Mutating a minibinder against a fibronectin type-III domain-containing protein

The starting design was an 89-residue minibinder modelled against a fibronectin type-III domain-containing protein from Flavobacteriaceae. All structures and effects described here were model-based predictions, and none was tested experimentally.

Target sequence: MKRWILCLSLLCFSCDDITEVEDISEETLVVLAPVNDAVVITNNLTFTWEGVEAAETYHLQIATPNFASAVQIVKDTTLNTTSFATTLNNNSYQWRVRAEKSGYHTTYTTQNFRVEE

Starting binder sequence: QKYKAVLYLKKADGTSKKYSEEVEYPDPDALVSAQGIPLEGNKILSFSLAAYKNKKLIDKIYNELSDKDKKKIEKIVDKAYKRAKKKKQ

Backbone model:
């Protein structure tokens, strides 16, 4: 009698093997450089930010003069690193980056800067 | 006024050091930065004048810079100050 137990079947919880995907949408991405209103005196730039722990990729964009009134989207790229290097002409720019994971993403963190090589 | 002093050093082995600190500066020229500077050993440095002036930040990487790197950085800093001076005119 006691042996039927139970084996319980608890085991029989059809435990989902579904791993909950971490929703990063409430995380804040912190940019490092160029900072807001920076004047960059070189034309080989390295954009840097702090990583978001659960992120799989980062989406980075650069617009001139800004995204609201863009004459050009100069860069639009997805990265698995926390830095991006490119060459830019003298101009006014805005750049933004967000972290992405499994259909979730942070908001963009956006900075104004200009290049005056 | 408050500014974010930022310093980034990428090394040839793919590792990087990123430092930032919120600082107060009376001089808006401290927002001038030099980005993507190639250094000896395939290192790449980016920094703001605020980070250069901030002893706490620059000291974190100073032992990783060669004497040639340090001289190159000083020349770039001199250029940054000259550019800021010209813009006031």

The binder laid a loop along the target, pairing the backbone of L31 with target V39 and that of S33 with target V39 and I41. Next came A34, resting on target I41, then Q35 against target V40 and L45, and G36, backbone-bonded to target N44. Elsewhere, V6 and K18 met target L32, Y8 covered target T46, T48 and S83, and the helical residues R83 and K87 reached target E116.

Each candidate was made from the best design so far, called the baseline, and compared with it. Residues belong to the binder unless labelled as the target's.

The candidate with V6Q, A34H and Q35I had far lower predicted affinity than the baseline. In the loops, V6 and A34 had offered small nonpolar groups to target L32 and I41, and larger polar replacements may have suited those partners poorly. No reliable bound arrangement emerged, so their effects could not be separated from that of Q35I. The starting design stayed.

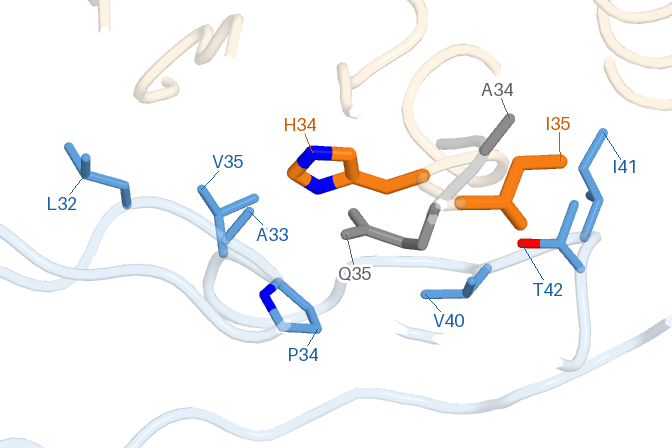
Q35I and A34H are laid onto the baseline pose, with old side chains gray, new ones orange and target residues, including V40, I41 and T42, blue. These views use one predicted model apiece and draw its polar contacts as dashes; the text goes by what most predictions agree on, which may be fewer bonds.

Swapping in L31V and V32M gave a stronger predicted binder. Loop position 31 kept its backbone hydrogen bond to target V39, an interaction that does not require a particular side chain. Beside it, V32 had only grazed target V39 and I41, whereas the longer, flexible methionine settled against target V39. That added hydrophobic contact plausibly helped, although neither mutation was tried alone and G36 lost its backbone bond to target N44. Both mutations entered the baseline.

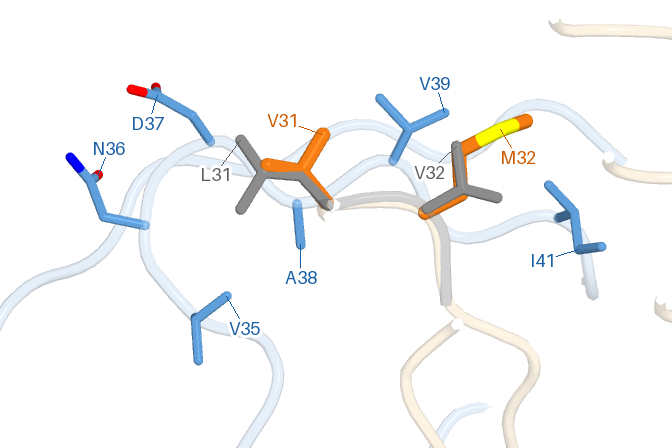
L31V and V32M are shown with target A38, V39 and I41.

Checked in silico, Y8D with V31I looked like a large downgrade. On strand 2, Y8 had spread its ring over target T46, T48 and S83 and hydrogen-bonded to that serine. Aspartate is short, charged and costly to shield from water, which may have counted against it. The candidate had no dependable pose in which to judge either change, and was dropped.

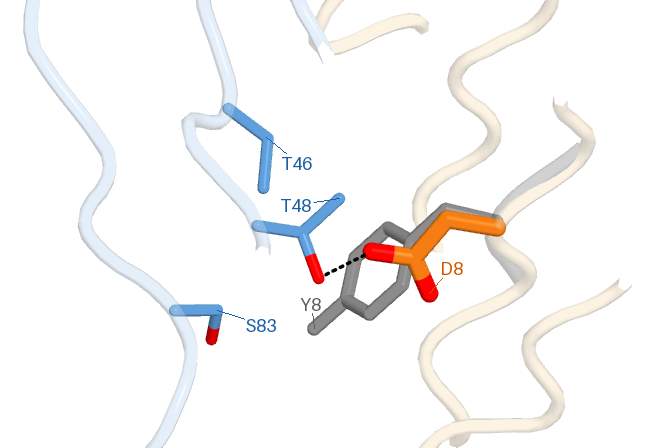
Y8D is shown with target T46, T48 and S83.

Predicted affinity fell far below the baseline with K4A, I76K and K87Q. K4, on strand 1, had bonded to the backbone of target V31 and leaned on target V35, while I76 had skimmed target I41. K87Q removed a positive charge near target R114, but also the charge needed for the salt bridge to target E116. Any relief of repulsion apparently failed to offset the combined changes, and the binder's placement became uncertain.

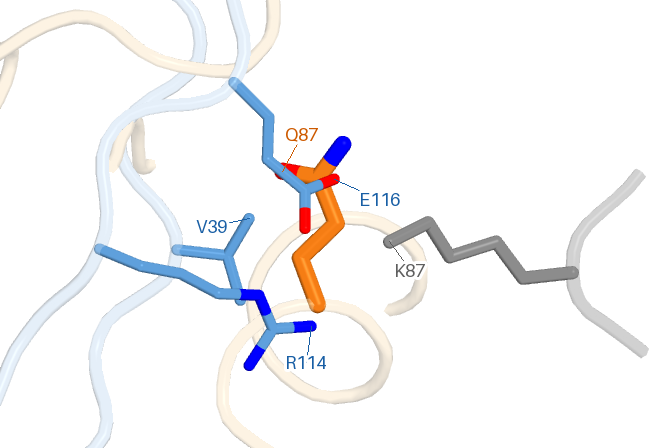
K87Q is overlaid on the baseline pose near target R114 and E116.

With K18V and V31D, the binder ended up much weaker in the model and had no trustworthy pose. From strand 3, K18 had lain against target L32 and hydrogen-bonded to target W49 and T82. Valine has neither lysine's reach nor its amino group, a plausible source of the loss. V31D also put a charge where the loop had paired with hydrophobic target V39.

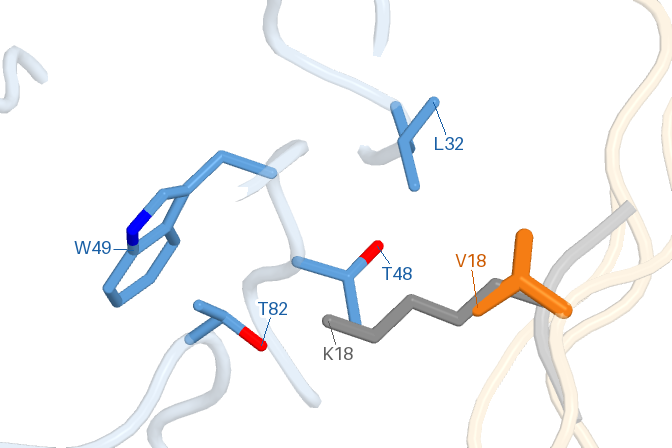
K18V is shown with target L32, W49 and T82.

Computation marked V6M with S33E as a large step down. V6 had contacted target L32 and A33, and binder S33 had paired with target V39 and I41 through its backbone. Glutamate could in principle make the same backbone bonds, so the old contacts did not explain the result, and no credible new pose was available.

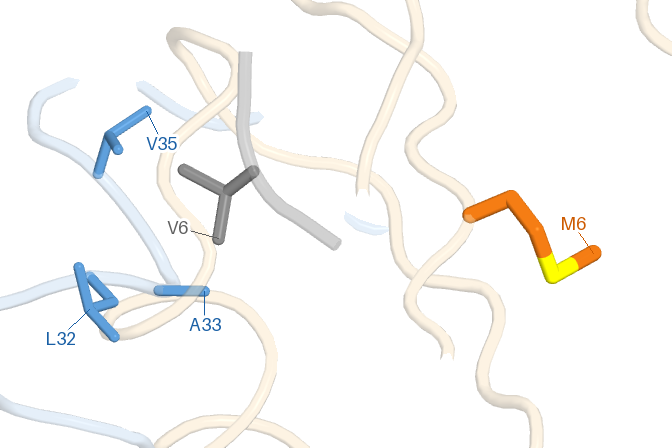
V6M is overlaid on the baseline pose near target L32 and A33.

The candidate carrying Y8F, G36S and K87M had much lower computed affinity and no settled placement. Phenylalanine kept the ring but lacked the hydroxyl for bonding to target S83, and methionine could not form a salt bridge with target E116. Serine added a polar group on strand 5, where glycine had brushed target N44 and T46. Any of these modest changes could have contributed.

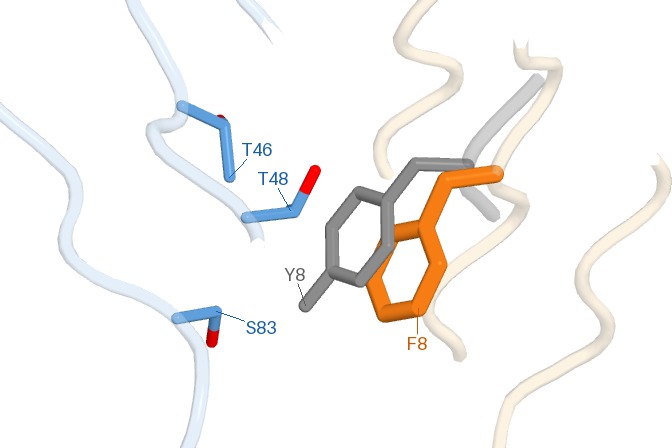
Y8F is overlaid on the baseline pose near target T46, T48 and S83.

Introducing M32L and Q35N left a far weaker predicted binder, without a reliable pose. On strand 5, Q35 had rested against target V40 and L45, bonded through its backbone to target T42, and reached the backbone of target T46 with its side chain. Asparagine carries the same amide one carbon closer in and may have fallen short. Branched leucine may also have fitted target V39 less well than methionine.

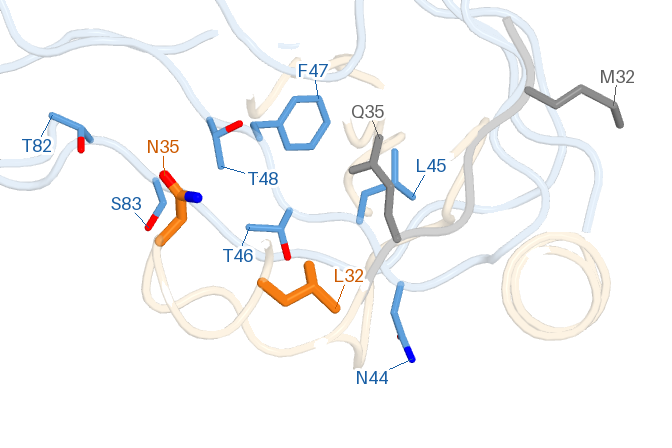
Q35N and M32L are overlaid on the baseline pose, with target N44, L45 and T46.

In silico, Q35F, I76K and K87L together looked like a severe downgrade. Phenylalanine could not replace the glutamine's hydrogen bond to target T46, and leucine gave up the charge pairing with target E116. Lysine at helix position 76 brought a charge near nonpolar target I41. These remained possible causes, since the binder could not be placed with confidence.

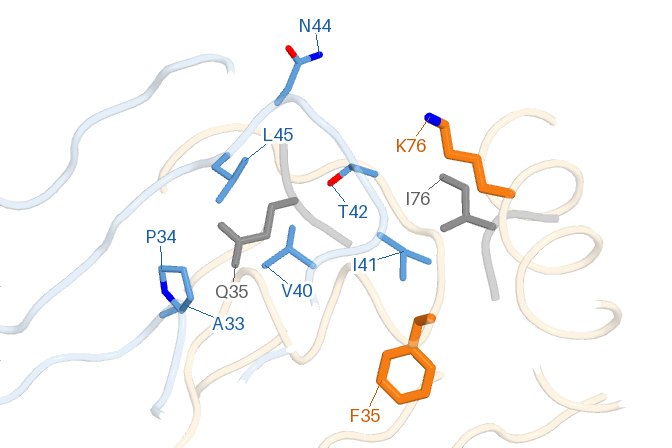
Q35F and I76K are overlaid on the baseline pose near target V40, I41 and L45.

For K4R, Q35D and I44F, expected affinity was far below the baseline. Aspartate put a short, charged group where Q35 had met hydrophobic target V40 and L45, probably a poor match. I44, on strand 6, had made only glancing contact with target T46. With no convincing complex, the effects of its bulkier replacement and of K4R stayed unknown.

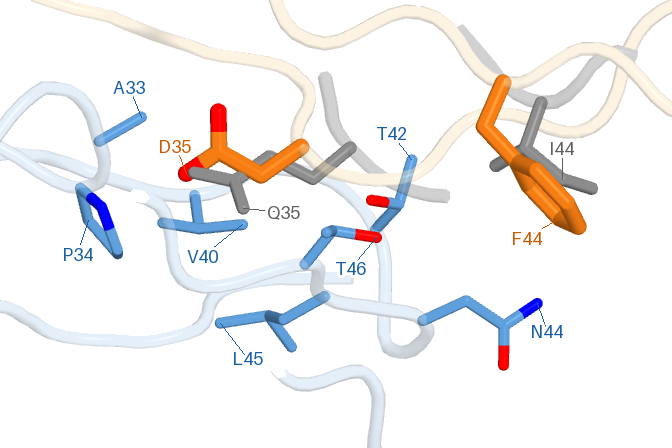
Q35D and I44F are shown with target V40, L45 and T46.

Once K4R, K18Q and A80T were swapped in, the modelled binder was much weaker and its position unclear. Glutamine can donate hydrogen bonds, but it is neutral and shorter than lysine, so it may have served the backbone of target W49 and T82 less well. Arginine kept the charge at position 4, while threonine added a branched residue, generally unfavorable in helices, close to target I41.

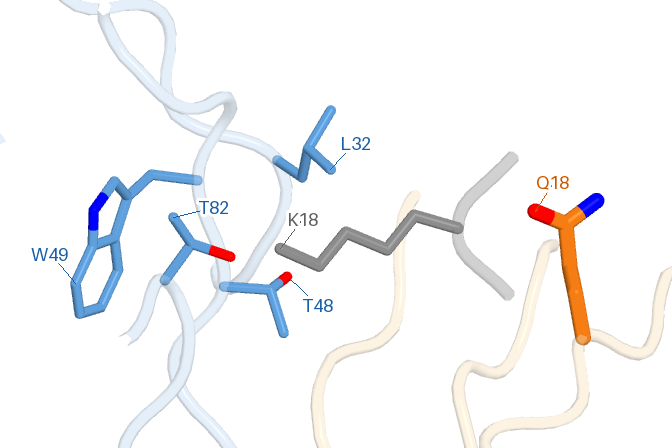
K18Q is overlaid on the baseline pose near target L32, W49 and T82.

A computational check of K4M, A34P and K79E showed a large decline, with no dependable pose. A34 had touched target I41 right beside the loop's backbone pairing, which proline's rigid ring might have distorted. Methionine could not reproduce the bond from K4 to target V31, and K79E placed a negative charge on the helix near target E117, inviting repulsion.

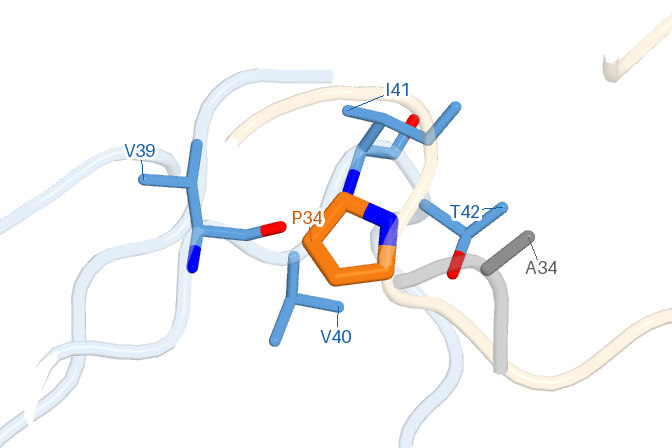
A34P is overlaid on the baseline pose near target V39, V40 and I41.

The Q35N and A80S candidate had far lower predicted affinity and an uncertain placement. A80 had scarcely met target I41, whereas Q35 had both packed and hydrogen-bonded. Asparagine had now fared poorly with different companion mutations, strengthening the inference that glutamine's length mattered, though without isolating it.

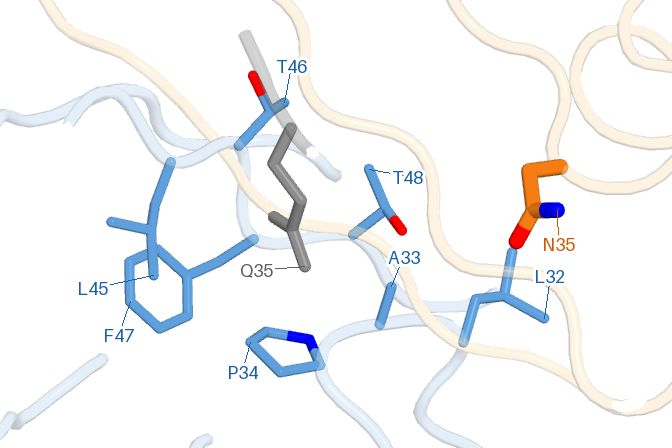
Q35N is overlaid on the baseline pose near target L45, T46 and F47.

Substituting Y8L and Q35R made the binder much weaker by prediction. Leucine lacked the flat ring and hydroxyl that Y8 had presented to target T46, T48 and S83. Arginine could still donate hydrogen bonds, but its bulk and charge may have been unwelcome beside target V40 and L45. No reliable pose distinguished these explanations.

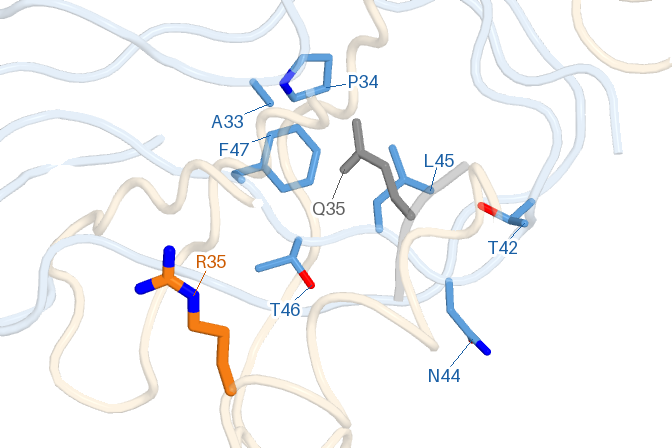
Q35R is overlaid on the baseline pose near target T42, L45 and T46.

Modelled together, S20E, Q35R and R83L looked like a major downgrade and yielded no clear bound arrangement. R83 had lain against target I41 and E116 and bonded to the backbone of target E116 and E117. Leucine could offer packing but no side-chain hydrogen bonds, which may have compounded the loss of Q35. S20E added charge to a loop just within reach of target L32.

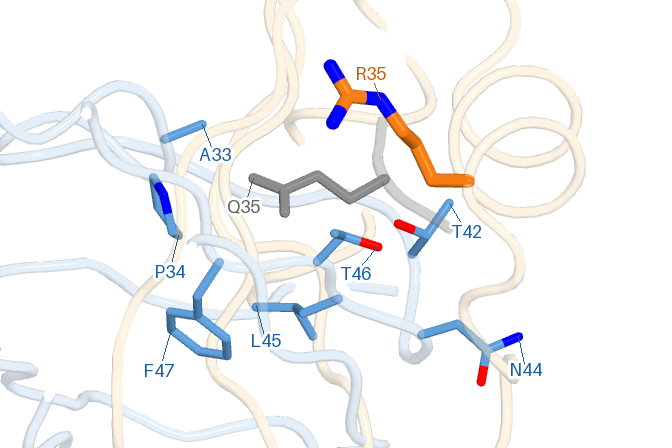
Q35R is overlaid on the baseline pose beside target N44, L45 and T46.

Computed affinity was far lower for S33M, G36T and R83Y. The mutations at 33 and 36 enlarged small residues in the segment running along target V39, I41 and N44, possibly crowding it. Tyrosine was unlikely to reproduce arginine's bonds to the acidic end of the target. Without a trustworthy pose, neither idea could be confirmed.

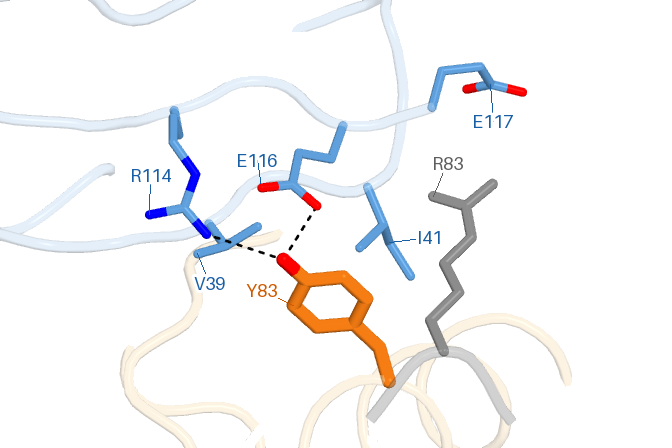
R83Y is shown with target I41, E116 and E117.

Putting in I76M and A80E produced a much weaker predicted binder that could not be reliably positioned. Both helix residues had only brushed target I41, so their contacts did little to explain the size of the drop. A glutamate beside that hydrophobic residue, and on a helix facing target E116 and E117, may have been unfavorable.

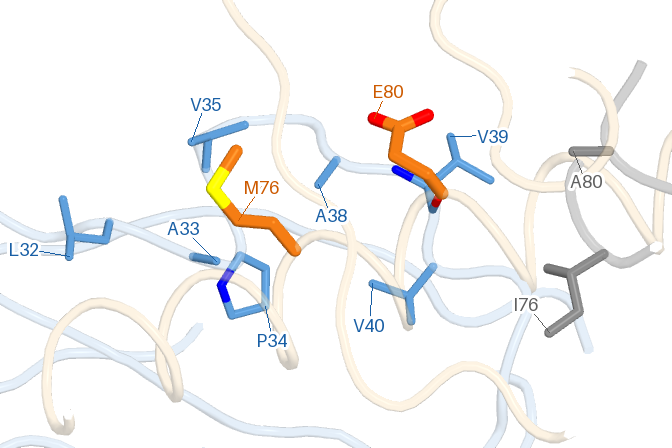
I76M and A80E are overlaid on the baseline pose, with target A38, V39 and V40.

Assessed in silico, V6I with V23E was a steep downgrade with no credible pose. Isoleucine added just one carbon where valine had met target L32 and A33, and V23, on strand 4, had no persistent target contact. The interface offered no clear explanation, although the new charge might have disturbed the binder's own fold. The baseline still carried only L31V and V32M.

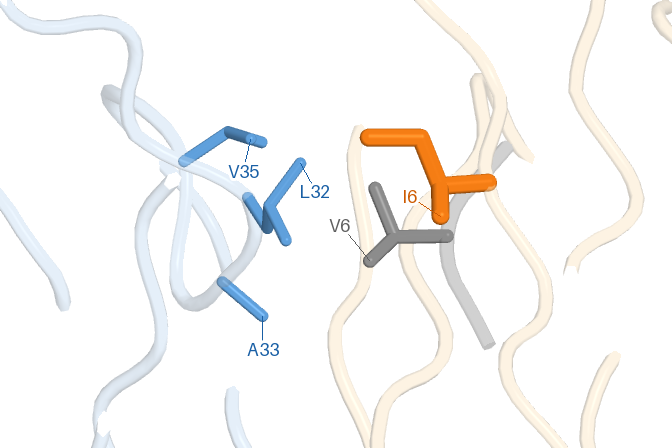
V6I is shown with target L32, A33 and V35.

The candidate with V6P, S16I and G36A had far higher predicted affinity than the baseline. Proline at loop position 6 gave up valine's contacts with target L32 and A33. On strand 3, where S16 had made no lasting contact, isoleucine now rested against target L32 and E50. On strand 5, alanine's methyl group met target T46, which glycine had hardly touched.

The binder also shifted on the target. Y8 moved onto target L32, losing its packing with target T46 and T48 and its bond to target S83, while K10 gained hydrogen bonds to target T48 and the backbone of target W49. Added nonpolar contact and a stiffer loop may have favored this arrangement, but no mutation could be credited alone. All three were kept.

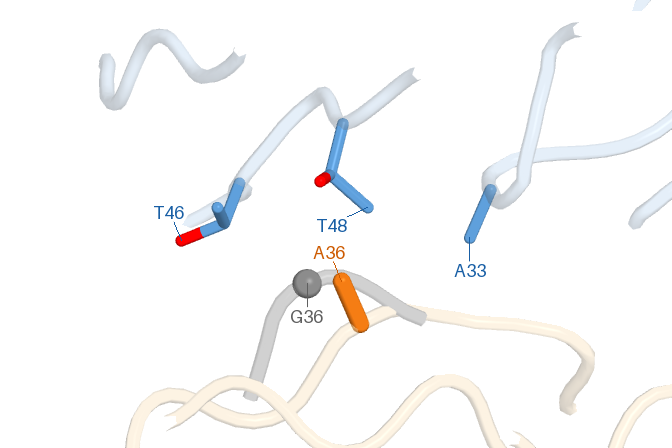
G36A is shown near target T46 and T48, with the old binder laid onto the new pose.

This was the best design overall. It carried V6P, S16I, L31V, V32M and G36A, had a confidently modelled interface, and was predicted to bind far better than the start.

Final binder sequence: QKYKAPLYLKKADGTIKKYSEEVEYPDPDAVMSAQAIPLEGNKILSFSLAAYKNKKLIDKIYNELSDKDKKKIEKIVDKAYKRAKKKKQ

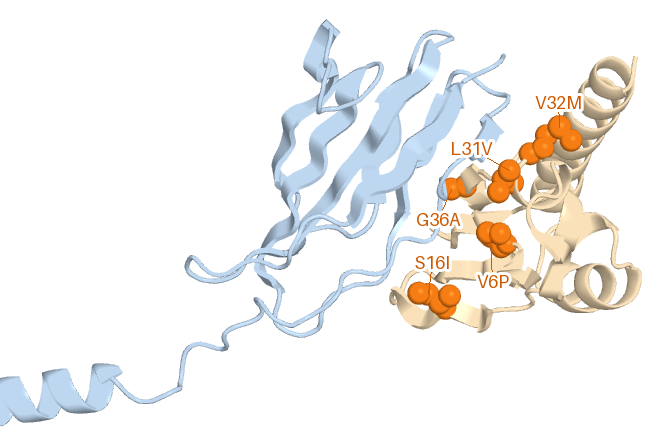
The final complex is shown with the target pale blue, the binder pale orange and side chains that differ from the start as orange spheres.

For this target, the predictions favored nonpolar contact at several patches: Y8 and I16 on target L32, a small A36 on target T46, I44 on target T48, and I76 on target I41. They also favored backbone pairing between position 31 and target V39, with valine and methionine as the preferred combination at 31 and 32. Long, positive side chains supplied much of the polar contact, with K10 bonding to target T48, W49 and T82, K18 pairing with target E50, K79 with target E117, and R83 and K87 with target E116.

At position 35 the predictions favored glutamine, which in the final model lay against target V40 and hydrogen-bonded to target I41 and T42. Every candidate replacing it fared far worse, although always alongside other mutations. With the same caveat, the predictions argued against adding acidic residues, replacing Y8, or removing the positive charges at 18, 83 and 87.